# Tuning an antibody against ATPase inhibitor subunit zeta

The starting design was an antibody Fv modelled against ATPase inhibitor subunit zeta from Inquilinus.

Target sequence: MTSLDSRERAIEAAFQHDQETAFRIRTRRDRLLGFWAAELIGFAGAVADAYAADLVAEGVEQRQGSAIARKVRHDLAAHGVSLSAHRLGRKIDALERLARQQVMDESGALAKE

Starting design: VH: QVQLQQSRAELARPGASVKMSCKASGYTSTFPLIQWVKQRPGQALEWIGYILITVGISKNNQKFKDKATLTADKSSSTAYMQLSSLTSDDSAVYYCARPESRLIYWGQGTTLTVSS VL: DIVLTQSPAILSVTPGDSVSLSCRASQSVRNYLHWYQQRSHESPRLLITYATRLASGIPSRFSGNGSGTDFTLNINSVETEDFGMYFCQQADSTPETFGGGTKLEIK

This is the structural model for those sequences.
């Protein structure tokens, strides 16, 4: 195995790791969003968990961020909770930042002795 | 109006398996959650777990992890519960329930009798 | 698991009496506490949701109060149709859990 072959494998592994990390962050964000929306609706416990799981599954299927936002706004409205697209967008952005922090902390990206 | 129709009473021998159903109709929610509950005579109700009919995602109470298997058929809006390795302790009435934001709907129950 | 302790286990009353049934949780369940009536060989009948909210079609002689760990179901002027089992359910935490019940019986 040449040093060039080793370098190519390292680049491919880093790319796959980045894609896996991005997926974990999106999935975590959607789960956090699901729990937040469930709380606004008045769901807790198993029902909140199920709502969050449903939202994560939708995010995996659709792959567009706007689809998740529309689903959440629709579900909130169906349960008497009105929220503008702008306010929901800001919440999703905040939850993405939180999701990134949680995923990075879990992967041990910070140095530990 | 949400209605939950459960399958008929079951009679089984120890060691067998049974599969019962809960058909949901009367759509009022944006996500189709079905919960399962066990009631033995003179005992408190026990939560078995839930299933999301549309995506087949389920979660069991740890107590029932190896006893109950939750599945669903999206096209018929039907949830299923299979109970395995039956013993007399599995003799009970089993309910399905669908929580909504303001109400909780219950099926009529399915009685399982396990006898040798 | 959150334990729900109901008291008394049996409550014997005459029609027309007013009663209170207790449900105590081992930790806070906020207001995610529901009350049910169950007559022999019937499915649970939802009475109260979220500790205080009267369910659709339930007579106003039923009411609920409490939050956190201590909850009460009140029946004002018990009627003959009210005899049976009463139990609470918490839906705040997984697994959901149920109380052991209070049997309301005719004296």
């Amino acid at each position: 195995m040449t040093s060039l072959d080793s370098r190519e494998r390292a680049i491919e592994a880093a790319f796959q790791h980045d894609q896996e990390t991005a997926f974990r962050i999106r999935t975590r964000r959607d789960r956090l969003l699901g729990f937040w929306a469930a709380e606004l609706i008045g769901f807790a416990g198993a029902v909140a968990d199920a709502y969050a799981a449903d939202l994560v599954a939708e995010g995996v299927e659709q792959r567009q961020g706007s689809a998740i936002a529309r689903k959440v706004r629709h579900d909130l409205a169906a349960h008497g909770v009105s929220l503008s697209a702008h306010r929901l967008g800001r919440k999703i952005d905040a939850l993405e930042r939180l999701a990134r922090q949680q995923v990075m902390d879990e992967s041990g990206a910070l140095a530990k002795e | 109006q949400v209605q939950l129709q459960q399958s008929r009473a079951e009679l089984a021998r120890p060691g067998a398996s049974v599969k019962m159903s809960c058909k949901a109709s009367g759509y009022t929610s944006t996500f189709p959650l079905i919960q399962w509950v066990k009631q033995r005579p003179g005992q408190a109700l026990e939560w078995i777990g839930y299933i999301l009919i549309t995506v087949g995602i389920s979660k069991n109470n740890q107590k029932f992890k190896d006893k109950a298997t939750l599945t669903a058929d999206k096209s018929s809006s039907t949830a299923y519960m299979q109970l395995s390795s039956l013993t007399s302790d599995d003799s009970a009435v089993y309910y399905c329930a669908r929580p909504e934001s303001r109400l909780i709907y219950w099926g009529q129950g399915t009685t399982l009798t396990v006898s040798s | 698991d959150i334990v729900l302790t109901q008291s008394p286990a049996i409550l014997s009353v005459t029609p027309g009496d007013s009663v209170s049934l207790s449900c105590r949780a081992s930790q806070s369940v906020r207001n995610y506490l529901h009350w049910y009536q169950q007559r022999s060989h019937e499915s649970p009948r939802l009475l109260i949701t979220y500790a205080t909210r009267l369910a659709s079609g339930i007579p106003s002689r039923f009411s609920g109060n409490g939050s956190g760990t201590d909850f009460t179901l009140n029946i004002n002027s018990v009627e003959t149709e009210d005899f049976g089992m009463y139990f609470c359910q918490q839906a705040d935490s997984t697994p959901e859990t149920f109380g052991g019940g209070t049997k309301l019986e005719i004296k």

Antibody residues are marked HC (heavy chain) or LC (light chain), and unmarked residues belong to the target. Numbering runs sequentially along each chain rather than following an antibody scheme. All structures and outcomes here were computed, and none was measured in an assay.

The heavy chain lay along a target helix. HC Phe31 nestled among Phe43, Val47, Ala50, Tyr51 and Asp54, while HC Leu33 and HC Leu52 also met Ala50. Asp49 formed a hydrogen bond with HC Tyr50 and a salt bridge with HC Lys59. The light chain covered the loop leading into that helix, from Gly42 to the helix's first residue, Ala46.

## Trial 1

With LC Ala91→Thr + LC Thr94→Val, computed binding stayed about level. LC Val94 gave up a hydrogen bond to the Ala46 backbone and rested against Gly45 and Ala46, while LC Thr91 only grazed the loop, as alanine had. HC Phe31 also lost touch with Val47. The new packing may have offset these losses, and the starting design remained the current lead.

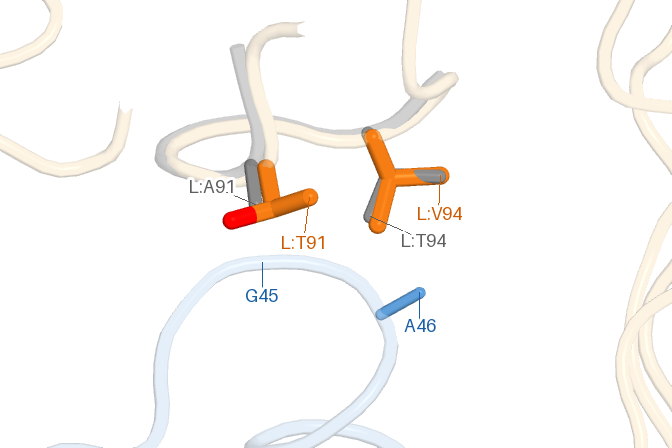
LC Thr94→Val + LC Ala91→Thr near Gly45 and Ala46, with old side chains in gray, new ones in orange and target residues in blue. The close-ups each come from a single predicted structure, whose polar contacts are dashed; only those that persist from model to model count as bonds in the text.

## Trial 2

HC Pro32→Arg + HC Val55→Ser + HC Ser101→Ile + HC Arg102→Leu sent computed binding up, and all four were carried forward.

HC Ile101 kept serine's contact with His79 and also reached the hydrophobic Ile41 and Phe43, natural partners for a branched, oily side chain. HC Ser55 eased away from Ala57, and HC positions 32 and 102 had no lasting contact before or after. Elsewhere, HC Thr30 gained a hydrogen bond to Lys71 and HC Leu52 reached Ala53. The added packing plausibly helped, though no mutation was tested alone.

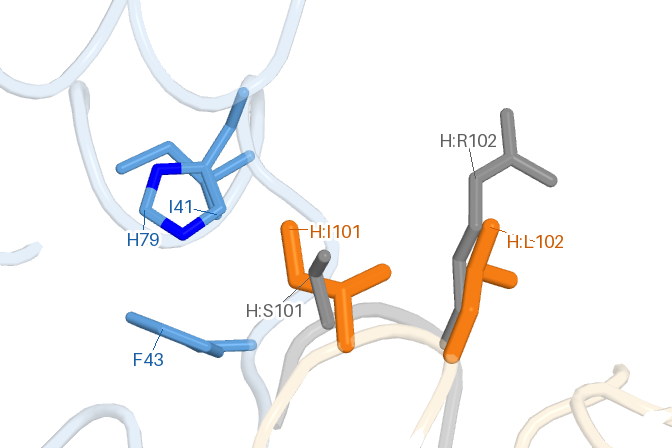
HC Ser101→Ile + HC Arg102→Leu, shown with Ile41, Phe43 and His79.

## Trial 3

After HC Gln35→Ile + HC Tyr50→His + HC Leu52→Lys + LC Glu96→Asp, computed binding went down sharply. The antibody could not be placed reliably, so its new contacts were unknown. Histidine may have been too short to replace tyrosine's bond to Asp49, and lysine brought a charge where leucine had covered Ala50 and Ala53. The other two positions had only skimmed Ala46 and Val47.

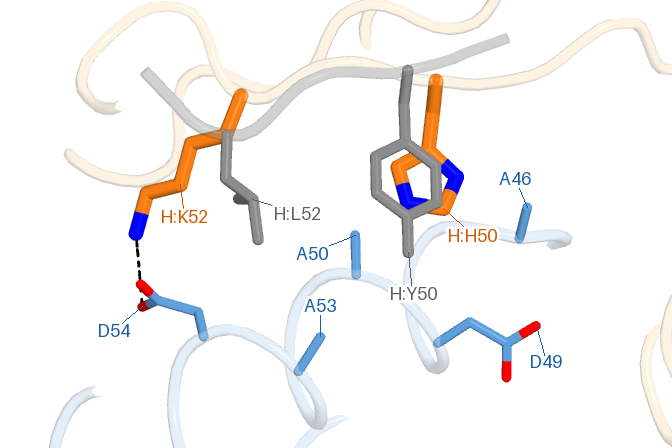
HC Tyr50→His + HC Leu52→Lys, shown with Ala46, Asp49, Ala50, Ala53 and Asp54.

## Trial 4

HC Phe31→Trp + LC Arg30→Phe drove computed binding far down. Tryptophan retained phenylalanine's partners except Asp54, and LC Phe30 lost arginine's faint touch on Glu39 and Ala44. HC Leu52 also left Ala53, and LC Thr94 lost its bond to the Ala46 backbone. The larger ring may have unsettled a close fit, but the LC mutation could have contributed.

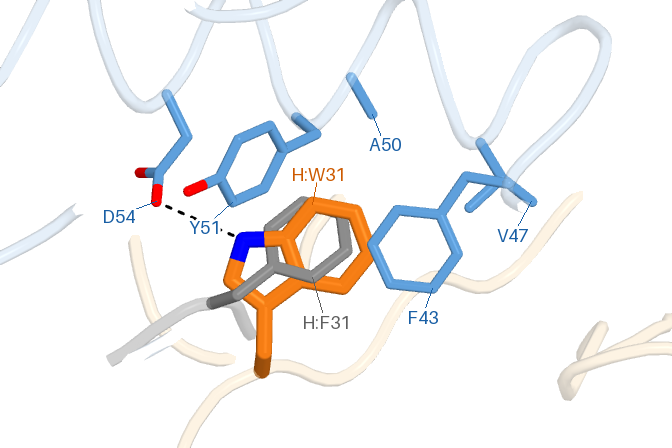
HC Phe31→Trp among Phe43, Val47, Ala50, Tyr51 and Asp54.

## Trial 5

HC Leu33→Val + HC Ile101→Trp left computed binding essentially unchanged, and the current lead stayed. The shorter valine held Ala50 but lost Val47, while tryptophan held His79 but lost Ile41 and Phe43. Both positions seemed to allow some variation, although the contacts did not explain why the lost packing cost so little.

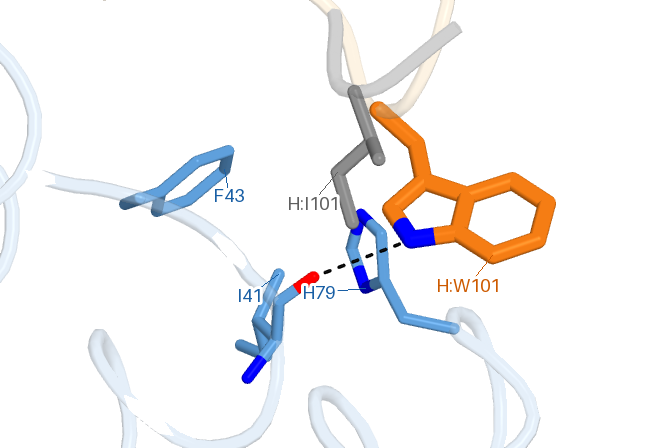
HC Ile101→Trp beside Ile41, Phe43 and His79.

## Trial 6

The combination HC Phe31→Ala + HC Leu52→Met + HC Ser55→Tyr + LC Tyr50→Trp took computed binding steeply down. No dependable model of the complex emerged. Alanine's methyl group could hardly fill the space phenylalanine had occupied between Phe43 and Asp54, making it a likely cause. However, the residues facing Ala53, Ala57 and Gly42 had changed too.

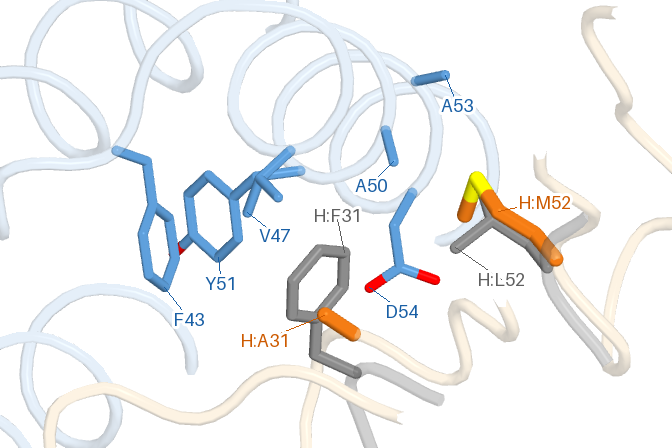
HC Phe31→Ala + HC Leu52→Met, shown with Phe43, Val47, Ala50, Tyr51, Ala53 and Asp54.

## Trial 7

With HC Gln35→His + HC Tyr50→Val + HC Leu52→Phe + LC Ala91→Glu, computed binding went down by a wide margin.

The antibody shifted on the target. HC Val50 touched Ala46 but had no hydroxyl for Asp49, and HC Phe52 met Tyr51 in place of Ala53. The other mutated residues made only glancing contact. HC Phe31 left Val47 and Ala50 and picked up His79, suggesting that new contacts were a poor substitute for the original seating on the helix.

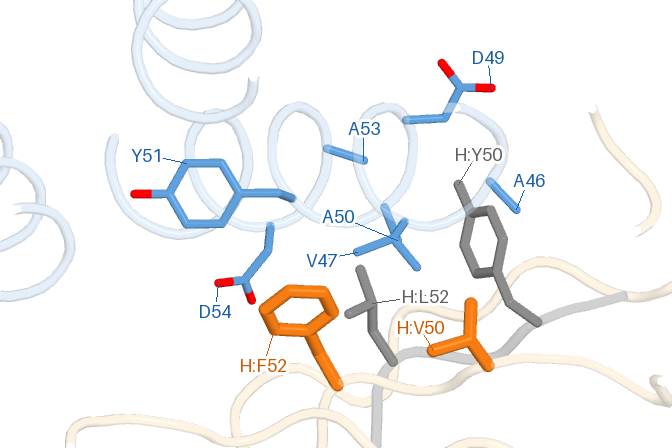
HC Leu52→Phe + HC Tyr50→Val, shown with helix residues including Ala46, Asp49, Ala50, Tyr51 and Asp54.

## Trial 8

HC Leu33→Ile + HC Leu52→Phe + LC Tyr32→Trp + LC Ala91→Pro brought computed binding down heavily. The predicted complex was too uncertain to interpret. Previously, the two leucines had flanked Ala50, and LC Tyr32 had lain over Gly42 and Ala44. Bulkier rings may have crowded these surfaces, or proline may have distorted its antibody loop.

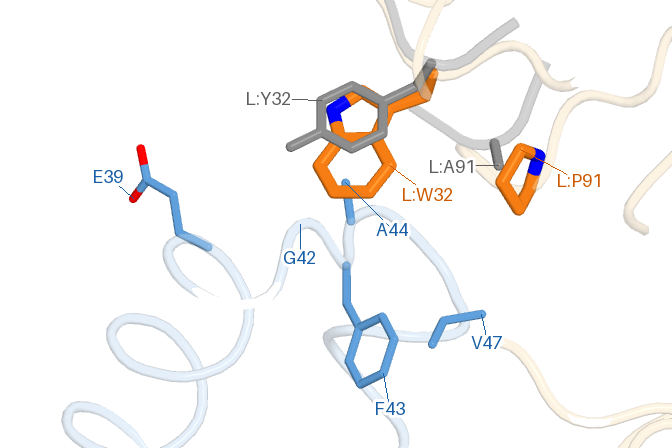
LC Tyr32→Trp + LC Ala91→Pro, shown with Glu39, Gly42, Phe43, Ala44 and Val47.

## Trial 9

Following HC Leu103→Glu + LC Thr94→Ser, computed binding went up, and this variant became the current lead.

LC Ser94 sat against Ala46 without threonine's backbone hydrogen bond. HC Glu103, like the leucine before it, made no stable contact, but nearby HC Glu100 gained a hydrogen bond to His79 as HC Ile101 let go of that residue. The benefit may therefore have been indirect, through an adjustment of this HC loop, though the two mutations were not separated.

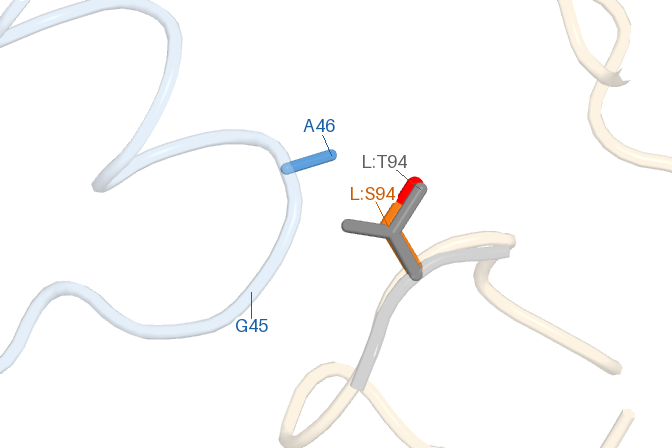
LC Thr94→Ser next to Gly45 and Ala46.

## Trial 10

HC Thr30→Trp + LC Arg30→Trp + LC Tyr50→Ser + LC Ser93→Thr made little difference to computed binding and were not kept.

Where threonine had bonded to Lys71, HC Trp30 spread across Arg70, Lys71 and His74, hydrogen bonding to His74 and, through its backbone, to Lys71 and Asp75. Meanwhile, the mutated LC residues all disengaged, and HC Tyr50 lost its bond to Asp49. Gains at one edge apparently balanced losses elsewhere.

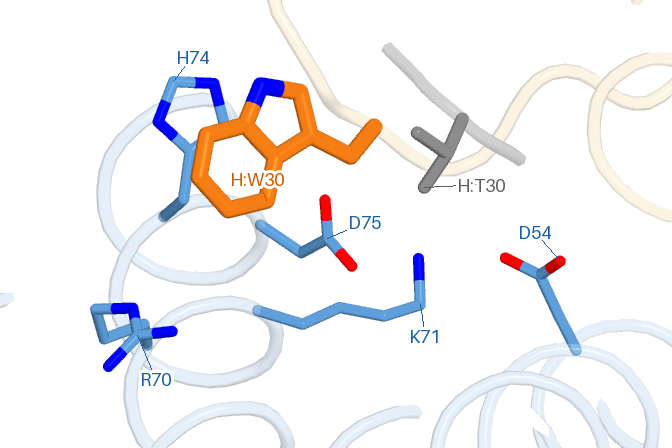
HC Thr30→Trp, shown with Asp54, Arg70, Lys71, His74 and Asp75.

## Trial 11

Under LC Tyr32→Phe + LC Ser94→Thr, computed binding held steady, so the current lead stood. Phenylalanine covered Ala44 as tyrosine had, implying that the hydroxyl was dispensable. Threonine restored the bond to the Ala46 backbone without evident benefit, hinting that either small hydroxyl side chain would serve there.

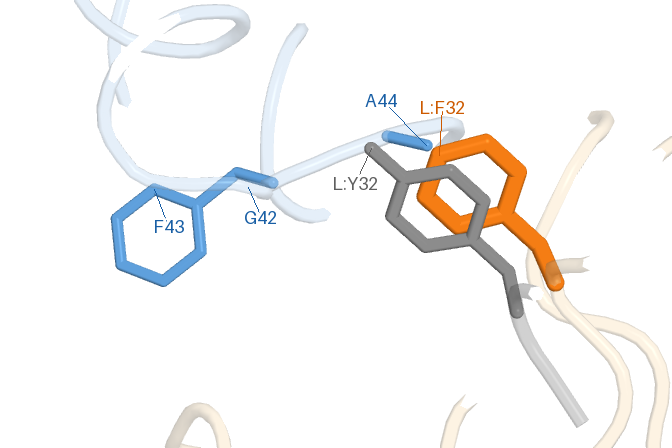
LC Tyr32→Phe beside Gly42, Phe43 and Ala44.

## Trial 12

HC Tyr50→Phe + HC Ser55→Leu + LC Tyr50→Asn + LC Ser94→Pro pushed computed binding a long way down.

Removing the HC Tyr50 hydroxyl ended its bond to Asp49, and the HC Lys59 salt bridge disappeared too. HC Leu55 reached Ala57, LC Pro94 covered Gly45 and Ala46, and LC Asn50 preserved the bond to the Gly42 backbone. Depriving a carboxylate of its polar partners probably hurt, as may the packing that HC Leu33 and HC Leu52 lost on the helix.

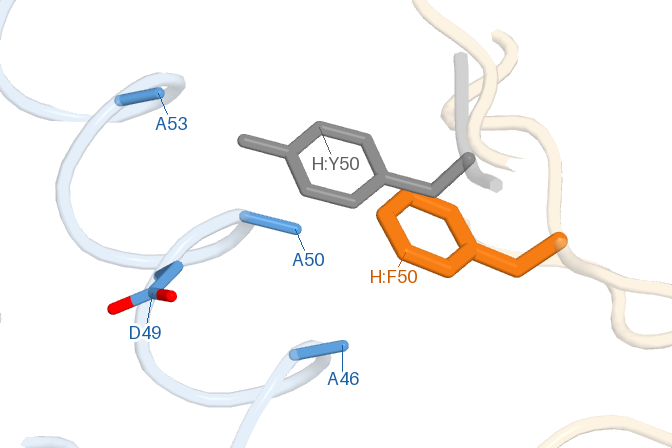
HC Tyr50→Phe, shown with Ala46, Asp49, Ala50 and Ala53.

## Trial 13

With LC Tyr50→Trp + LC Ser94→Thr, computed binding hardly moved, and neither mutation was retained. Tryptophan maintained the hydrogen bond to the Gly42 backbone and also leaned on that residue. LC Thr94 bonded to the Ala46 backbone, but LC Asp92 lost its backbone bond with Gly45. The loop region seemed to accept alternative arrangements about equally well.

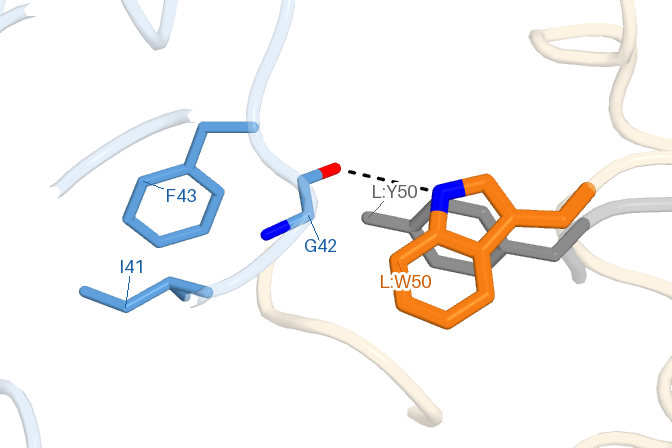
LC Tyr50→Trp near Ile41, Gly42 and Phe43.

## Trial 14

HC Thr28→His + LC Arg30→Leu sent computed binding sharply down. Histidine brushed His74, as threonine had, and also Ala78. Leucine lost arginine's slight contact with Ala44, LC Ser94 came away from Ala46, and HC Thr30 gained a bond to Asp75. These modest changes did not account for so large a drop.

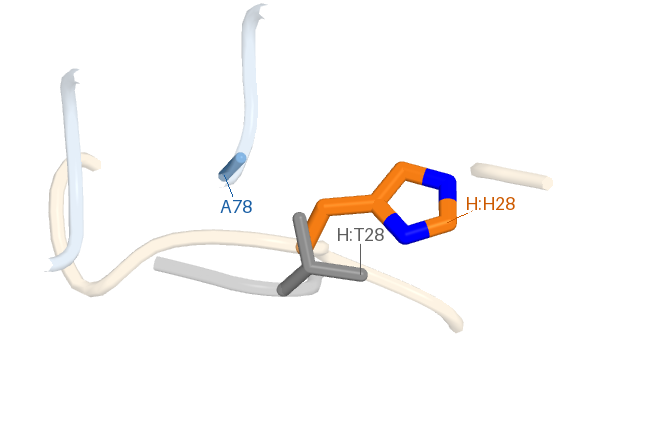
HC Thr28→His near Ala78, with the old binder superimposed on the new pose.

## Trial 15

After HC Ile101→Arg + LC Tyr32→Phe, computed binding was much the same, and the current lead was kept. Isoleucine had lain against Ile41, Gly42 and Phe43, whereas arginine stretched along Ile41 and His79 and hydrogen bonded to their backbones. Polar bonds may have compensated for lost hydrophobic contact. LC Phe32 again preserved the contact with Ala44.

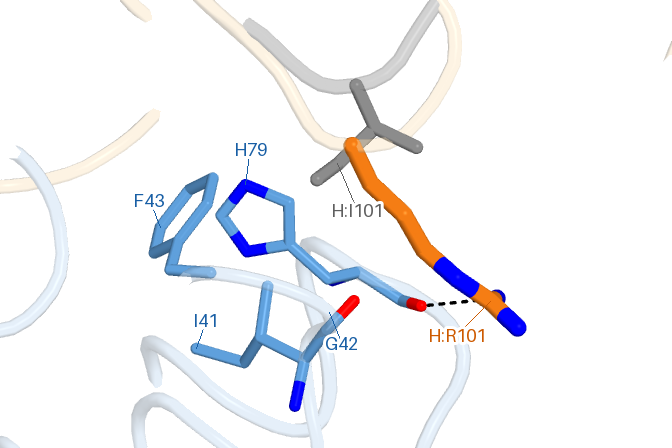
HC Ile101→Arg, shown with Ile41, Gly42, Phe43 and His79.

## Trial 16

HC Leu33→Met + HC Ser55→Met moved computed binding down. HC Met33 added Ala46 to leucine's partners, Val47 and Ala50. HC Met55 lay against Ala57 and Glu58, where serine had scarcely reached Ala57. The wider contacts did not explain the decline, although confining two flexible side chains may have carried a cost.

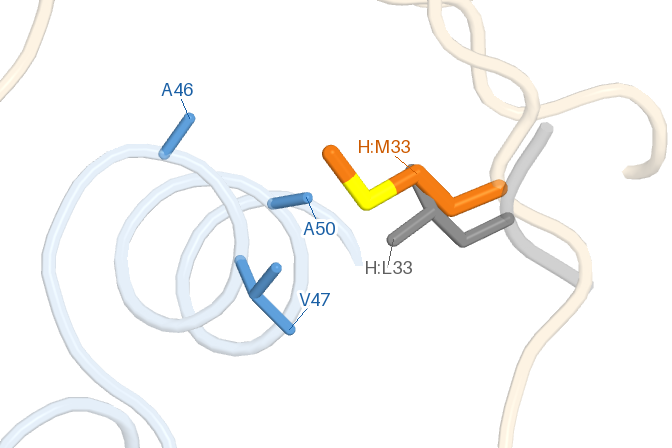
HC Leu33→Met beside Ala46, Val47 and Ala50.

## The final design and what the target wants

The best design came from trial 9, with computed binding far above that of the start. It carried HC Pro32→Arg + HC Val55→Ser + HC Ser101→Ile + HC Arg102→Leu + HC Leu103→Glu + LC Thr94→Ser.

Final design: VH: QVQLQQSRAELARPGASVKMSCKASGYTSTFRLIQWVKQRPGQALEWIGYILITSGISKNNQKFKDKATLTADKSSSTAYMQLSSLTSDDSAVYYCARPEILEIYWGQGTTLTVSS VL: DIVLTQSPAILSVTPGDSVSLSCRASQSVRNYLHWYQQRSHESPRLLITYATRLASGIPSRFSGNGSGTDFTLNINSVETEDFGMYFCQQADSSPETFGGGTKLEIK

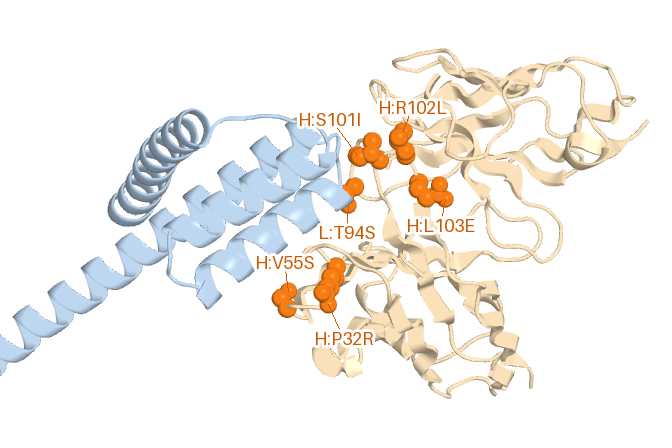
The final complex, with the target in pale blue, the binder in pale orange and side chains that differ from the start as orange spheres.

The predictions favored a closely fitted hydrophobic core over Val47, Ala50 and Ala53: phenylalanine at HC 31, leucine at HC 52, and leucine or valine at HC 33. Beside it, they favored polar partners for Asp49, supplied by HC Tyr50 and HC Lys59. Every trial that altered HC Phe31, HC Tyr50 or HC Leu52 lowered computed binding greatly, though always alongside other mutations.

The edges allowed more choice. HC 101, near Ile41 and His79, accepted isoleucine, tryptophan or arginine. Along the target loop, the predictions supported tyrosine or phenylalanine at LC 32, tyrosine or tryptophan at LC 50, and serine or threonine at LC 94. They argued against resizing HC 31 or HC 52, leaving Asp49 unpartnered and, more tentatively, placing a large side chain at HC 55. Extra contacts alone did not reliably raise predicted binding.